The surface that this binder covered on its target, a MobA/MobL family protein from Alphaproteobacteria, consisted of an exposed strand, the loops at either end of it, and a largely hydrophobic patch on the neighbouring helices. The starting design, a minibinder of 72 residues, paired its second strand with the target's strand and laid a helix over the patch. All the structures and changes in binding described here were predicted by computation, and none was observed in an experiment.

Target sequence: MYERTGAVHDYTRKSDIQHSEIMAPEGAPDWSLDRPALWNAVEASERRKNAQLAREVQLALPRELDADRQIALLRGFVRDEFVSRGMAADFPLHDHTGDGQAQPNAHVMLTMRSIDKTGFGLKVRDWRR

Starting binder sequence: MSRRRRRRRRYRVREVSIPASVERSMREAGMRYVRKMYLEELGLSPEEADRRLKRVQFRIRVYVREYEEEER

Computed backbone of the complex, before any changes:
């Protein structure tokens, strides 16, 4: 199991039913589950002027699944395809309110680097194969 | 003379191509999750699950977020 889930505080549970989540590998530091702390740490760890900071994966979710199952699908996919490889994933869920014509999409922000108990490691490249 | 305050960092987002084999592998992983839900949560037979999977679209696009270069 390579999963820790996001902070209990703020946007994920209380502001409305739309949820957001951060997943990180087991053993990752607590700051990796706090959205501002995570992304500030990413910026601090990338010192080059033109550094790549994140990957963003956009998934068109199956329309025939209800919202709860779309969320479950997304969480499982993110865990197995990205977090298992050492990345932290930050994914606010869309509430299917686009411009009325857009397909439901999930936007998953991924750290470029793996995360473990000591912080950021090497850039993760092998998911490309 | 005064020191320049740090320039505001700006990002750009650029779509990247991924190898067809990687896209296929990720799509297949997603379809396995859908199939599992059909079987375990919806209680469908394997045959019905596979029939419904033929209509599922699981599309993946990948972008990189990176710092912009300085303006000239």
């Amino acid at each position: 199991m390579y999963e820790r889930t996001g902070a209990v505080h703020d946007y994920t549970r209380k502001s409305d039913i739309q949820h957001s989540e951060i997943m990180a590998p087991e053993g990752a530091p607590d700051w990796s589950l706090d959205r501002p702390a995570l992304w500030n740490a990413v910026e601090a760890s990338e010192r080059r002027k033109n550094a790549q900071l994140a990957r963003e994966v956009q998934l068109a979710l199956p329309r025939e699944l209800d919202a709860d199952r779309q969320i479950a699908l997304l969480r499982g996919f993110v865990r197995d395809e990205f977090v298992s490889r050492g990345m932290a994933a930050d994914f606010p869920l869309h509430d299917h309110t686009g411009d009325g014509q857009a397909q439901p999409n999930a936007h998953v922000m991924l750290t470029m680097r793996s995360i473990d108990k000591t912080g950021f490691g090497l850039k993760v490249r092998d998911w490309r194969r | 003379m005064s020191r320049r305050r740090r320039r505001r960092r700006r990002y750009r987002v650029r779509e990247v191509s991924i190898p067809a084999s990687v896209e296929r592998s990720m799509r297949e992983a997603g379809m396995r999750y859908v199939r599992k839900m059909y079987l375990e949560e919806l209680g469908l037979s394997p045959e019905e699950a596979d029939r419904r999977l033929k209509r599922v679209q699981f599309r993946i696009r990948v972008y990189v977020r990176e710092y912009e270069e300085e303006e000239r």

The first step was Y11->R, in the binder's first strand, where tyrosine had hydrogen-bonded to target E43 and rested against target L53. Following this substitution, predicted binding was essentially unaltered. Arginine formed a salt bridge with E43 but gave up L53, probably an even trade, and the starting design was retained.

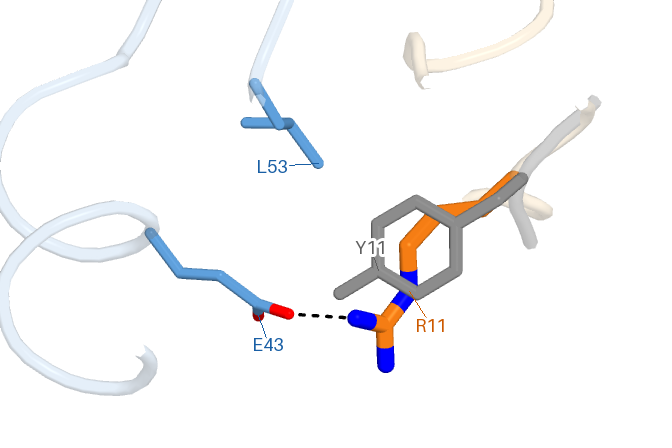
Y11->R beside target E43 and L53, with the old side chain in gray, the new one in orange and target residues in blue. Dashes in these pictures mark polar contacts in a single prediction; the discussion ignores those that don't recur across predictions.

Y63->T altered the binder's pairing strand, where tyrosine had bonded through its backbone to target E56 and also hydrogen-bonded to target Q58. Once threonine was in place, the binder was predicted to bind more tightly, and this became the best design so far. The backbone bond survived, while the Q58 bond and a salt bridge from binder R65 to E56 disappeared. A smaller side chain may have suited the strand, but the contacts did not explain the gain.

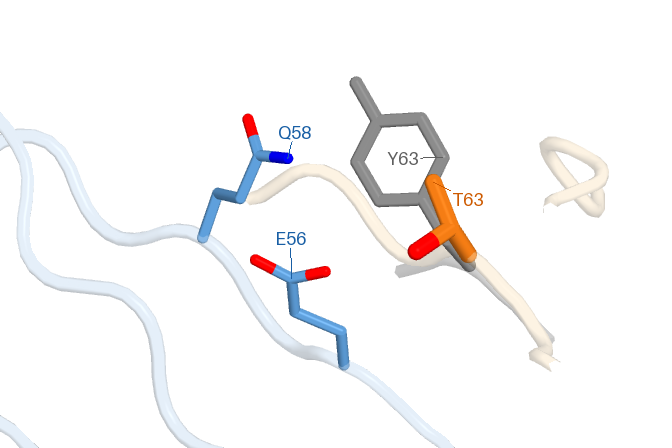
Y63->T with target E56 and Q58.

The next step combined V34->I, Y67->E and E69->R. The helical valine had touched target P62 and L73, the strand tyrosine target N50, L53 and the backbone of A51, and the tail glutamate N50. Judged against the best design so far, the variant's modelled hold was looser, and it was dropped. The binder shifted: its I34 met target L59 and P62, its E67 formed a salt bridge with target K49, and the new arginine found no steady partner. Losing the tyrosine's anchorage may have contributed.

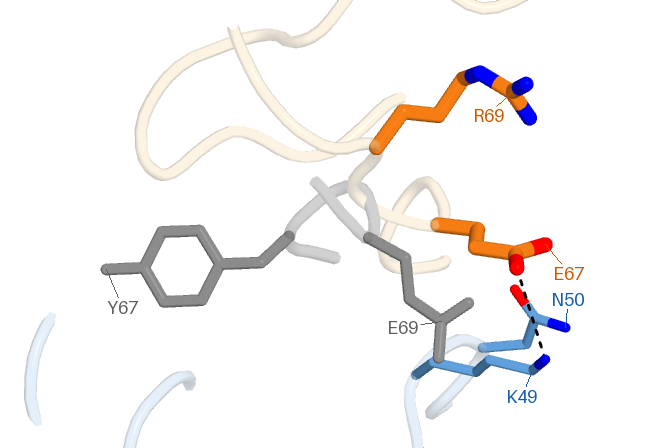
Y67->E and E69->R near target K49 and N50, with the old binder laid onto the new pose.

V56->K and R59->E changed a binder loop valine that had leaned on target P62 and a strand arginine that had paired with the backbone of target A60. For this variant, the computed strength of binding shrank greatly, and neither substitution was kept. Lysine made no lasting contact, and glutamate only grazed A60. The pair probably loosened this end of the strand by removing a hydrophobic contact and a backbone bond together.

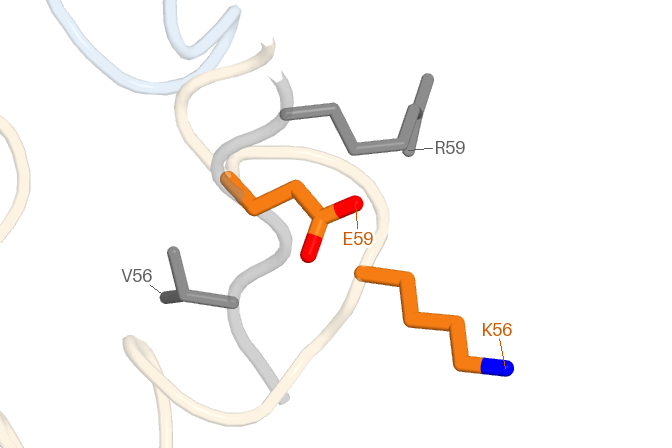
V56->K and R59->E, with the old binder superimposed on the new pose.

G30->V was tried with T63->P. The binder's helical glycine had lain just within reach of target L73 and F77, and its threonine had paired with target E56. The variant was expected to bind far more weakly than the best design so far, and was discarded. In a different pose, valine met target L59 and F77, while proline met target L53 and A54. Proline lacks the amide hydrogen used in strand pairing, and valine may have crowded the helix, so either could have been responsible.

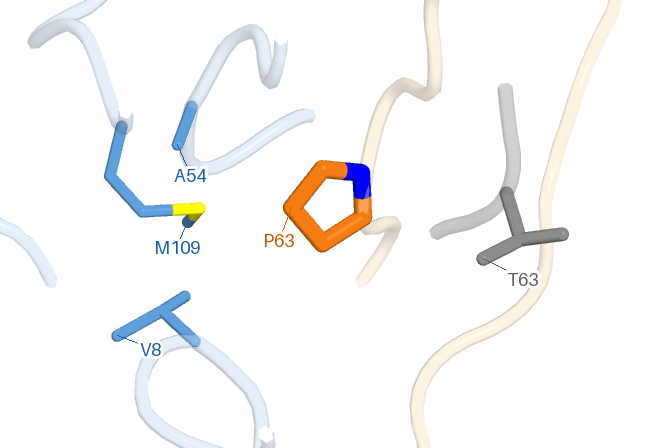
T63->P with target V8, A54 and M109, the old binder laid onto the new pose.

R14->F replaced an arginine of the binder's first strand that had only brushed target Q52. Following the substitution, predicted binding was reduced, so arginine stayed. Phenylalanine found no steady partner and may simply have added exposed hydrophobic surface, although the contacts offered little explanation.

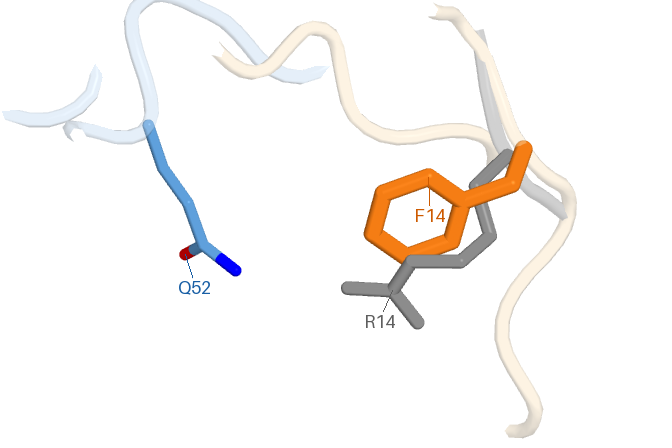
R14->F near target Q52.

G30->A added a methyl group where the binder's helix had passed lightly over target L73 and F77. Once it carried alanine, the binder bound more loosely in the model, and glycine was retained. Alanine pressed against F77, but binder F58 lost its own contact with that ring. This suggested that even a small side chain here disturbed the surrounding packing.

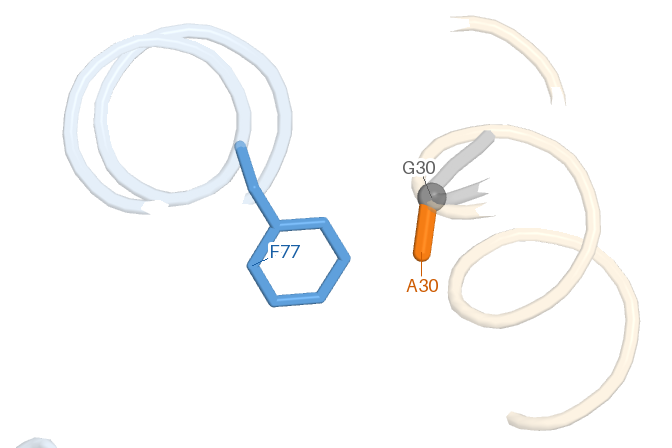
G30->A beside target F77.

Q57->F and R61->Y came together. The binder's loop glutamine had skimmed target A60 and P62, while its strand arginine had held target Q58 through packing, backbone pairing and a further hydrogen bond. Judged against the best design so far, the predicted hold was looser, and the pair was set aside. Phenylalanine scarcely reached A60, tyrosine lost the further bond to Q58, and binder V56 and R59 lost their respective links to P62 and the A60 backbone. The strand end had apparently loosened again.

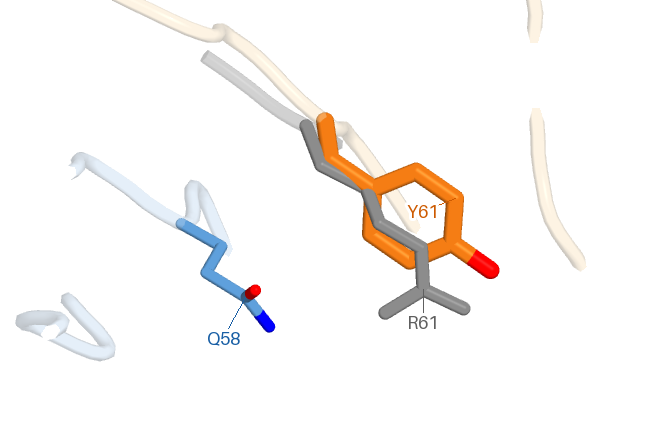
R61->Y with target Q58.

E69->V changed the binder's tail, where glutamate had lain against target N50 and hydrogen-bonded to it. For this variant, the computed strength of binding persisted, and the design was left as it was. Valine kept the packing without the hydrogen bond, which therefore seemed to be worth little.

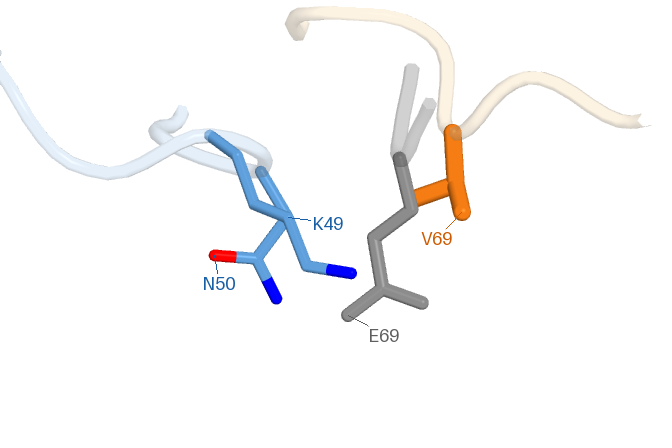
E69->V near target K49 and N50.

E69->A shortened the same glutamate beside target N50. The variant was expected to bind on par with the best design so far, and was not taken up at this step. Alanine hardly touched N50, suggesting that the packing was dispensable too.

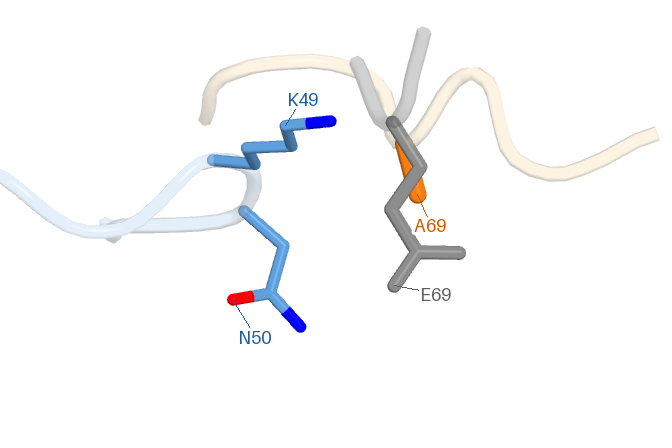
E69->A near target K49 and N50.

The following step joined Y11->I, M37->I and T63->H. In the best design so far, the tyrosine had only grazed target R4, the helical methionine had covered target R69, A72 and L73, and the threonine had paired with target E56. Following these substitutions, modelled binding was about the same, and none was kept. Binder I11 reached target A7 and L53, binder I37 met target L65, R69 and L73, and histidine preserved the backbone bond. Threonine was apparently not the only workable residue there, though opposing effects could have cancelled.

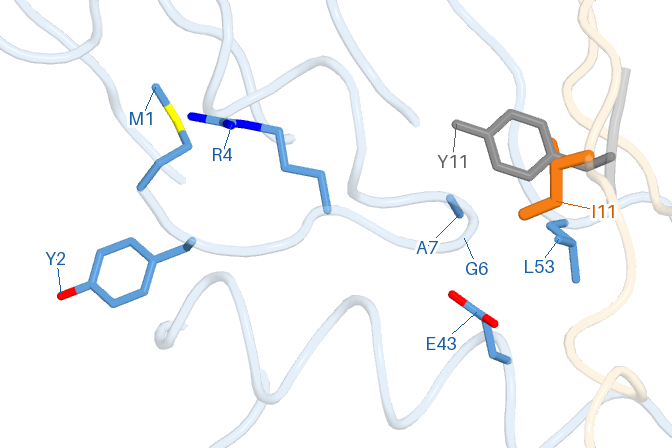
Y11->I among target M1, Y2, R4, G6, A7, E43 and L53.

R3->Y accompanied Y33->Q. The arginine, near the binder's amino terminus, had made no steady contact, whereas the helical tyrosine had spread over target L73, G76, F77 and D80, hydrogen-bonding to G76 and D80. Once both were replaced, the binder was predicted to bind more tightly, and the pair was carried forward. The new tyrosine stayed off the target, while glutamine bonded to D80 and the backbones of G76 and F77. A flexible amide plausibly suited this polar rim of the patch, but neither substitution was tested alone.

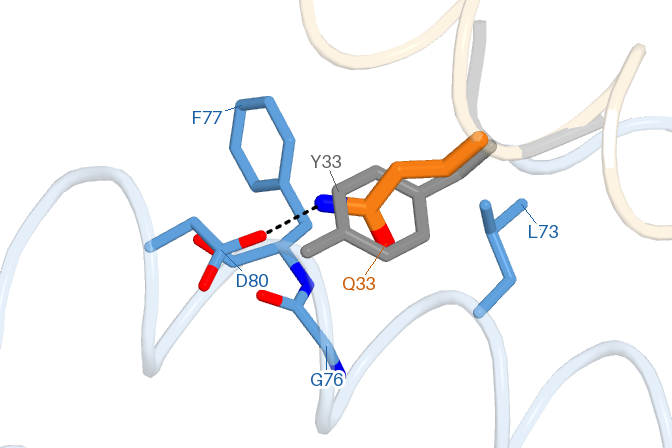
Y33->Q with target L73, G76, F77 and D80.

R59->S shortened the binder arginine that had both lain against target A60 and paired with its backbone. Judged against the best design so far, the variant's computed hold was looser, and arginine remained. Serine lost the backbone bond and only brushed target Q58, L59 and A60. Since the bond had also vanished in the glutamate variant, arginine's long side chain probably helped to seat the strand.

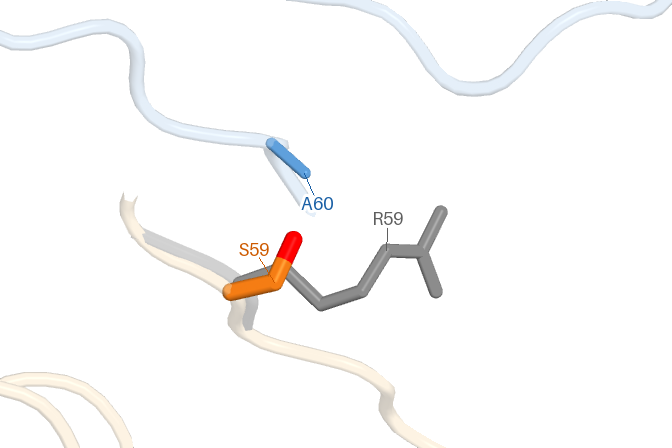
R59->S beside target A60.

M1->F, M26->F and E69->A were then combined. Binder M1 and E69 had no steady contacts at this stage, while M26, in the helix, had touched target F77, F82 and W127. For this variant, the predicted strength of binding grew, making it the best design so far. Binder F26 settled among target L59, L61, L73 and F77, binder V22 gained F77 and F82, and binder S25 hydrogen-bonded to target E81. The other two new residues remained free of the target. A ring filling the space between the target's strand and helix was the likeliest explanation, although it was not isolated.

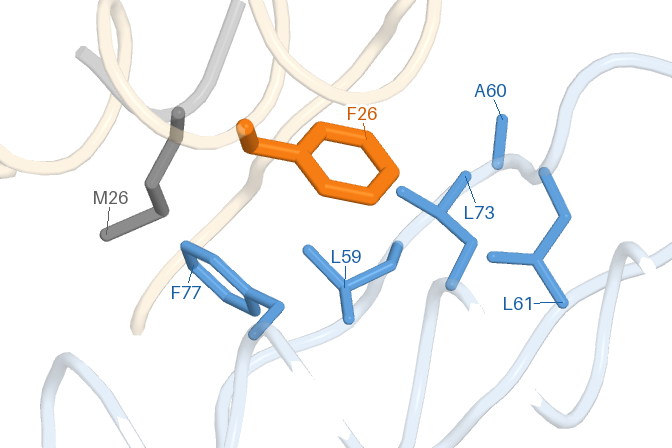
M26->F among target L59, A60, L61, L73 and F77, with the old binder laid onto the new pose.

R6->K exchanged a binder loop arginine that had no regular partner on the target. The variant was expected to match the best design so far in binding, and was not retained. Lysine likewise made no steady contact, and preserving the charge presumably left little to change.

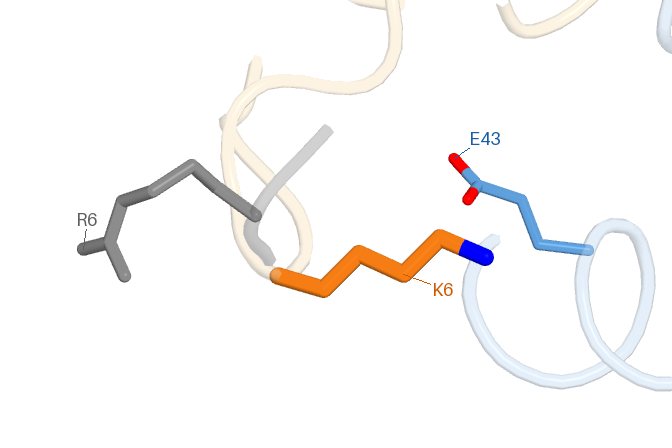
R6->K and target E43, with the old binder superimposed on the new pose.

I60->L and V62->T altered the binder's pairing strand, where isoleucine had touched target V57, L59 and F77, and valine target V57 and W127. Following the substitutions, predicted binding was largely unaltered, and the earlier residues stayed. Leucine kept only L59, and threonine skimmed target E56 and V57. Binder I18 gained a contact with V57, which may have offset the losses.

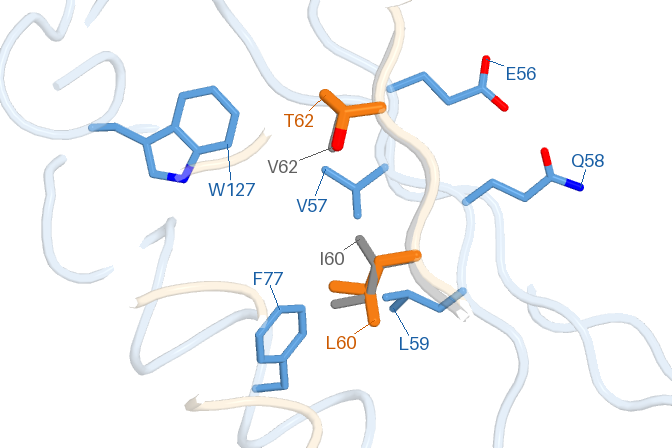
I60->L and V62->T with target E56, V57, Q58, L59, F77 and W127.

R27->I, L42->M and R61->E changed two binder helix residues that had lacked steady contacts and the strand arginine paired with target Q58. Once they were introduced, the binder bound much as before in the model, and they were not carried forward. The pose shifted, with glutamate now pairing with target A60 and the two helix positions still uninvolved. New contacts from binder F1 to target A54 and M109 may have compensated for those lost by binder Y11.

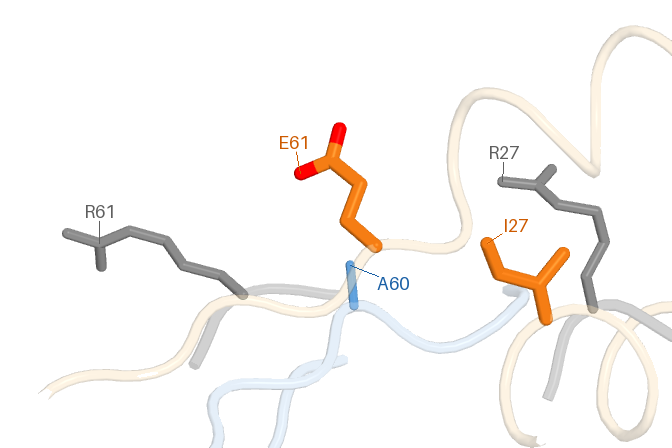
R61->E and R27->I with target A60, the old binder laid onto the new pose.

S21->R lengthened a binder helix residue that had made no lasting contact. Judged against the best design so far, the predicted hold was neither firmer nor looser, and serine stayed. Arginine formed a salt bridge with target E81 but also approached target R85, so repulsion probably cancelled the attraction.

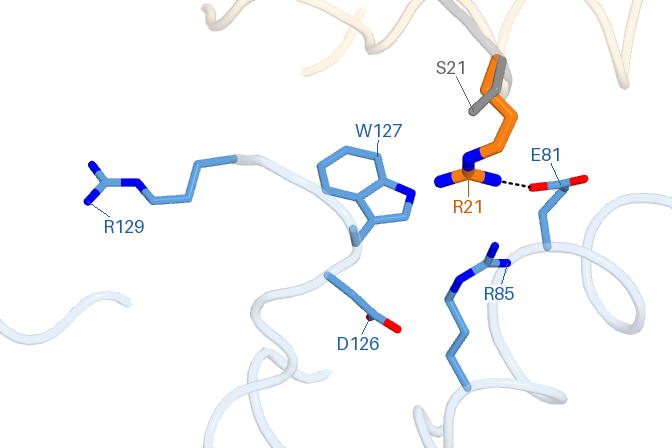
S21->R near target E81, R85, D126, W127 and R129.

The best design overall carried M1->F, R3->Y, M26->F, Y33->Q, Y63->T and E69->A. It was predicted to bind far better than the starting design, and its interface was modelled with confidence.

Final binder sequence: FSYRRRRRRRYRVREVSIPASVERSFREAGMRQVRKMYLEELGLSPEEADRRLKRVQFRIRVTVREYEAEER

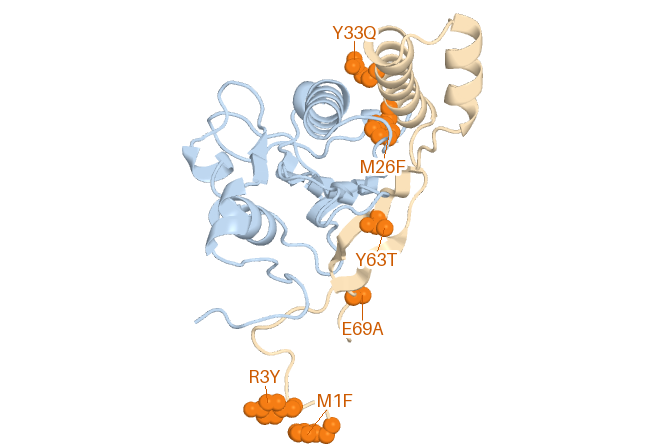
The whole final complex, with the target in pale blue, the binder in pale orange and side chains that differ from the start as orange spheres.

The predictions favored a binder that continued the target's sheet, with binder R59, R61, T63, R65 and Y67 making backbone bonds along the target from A60 back to A51. Threonine served better than tyrosine at binder position 63, and arginine better than serine at 59. Binder V56 against target P62, and binder Y67 against target N50 and L53, appeared to secure the two ends. Between them, binder I60 and V62 supplied hydrophobic packing but tolerated a pair of similarly sized replacements.

On the binder's helix, the favored design had valine at 22 against target F77 and F82, phenylalanine at 26 in the hydrophobic patch, and glycine at 30. It had glutamine at 33, although in the final model this residue lay against target L65, as did binder V34 and M37, so its earlier hydrogen bonds could not be counted on. The predictions argued against a side chain at binder position 30 or phenylalanine at 14 and, with the caution owed to combined substitutions, against proline in the pairing strand and new charges or aromatic rings around its beginning. Added salt bridges at the margins brought no predicted gain.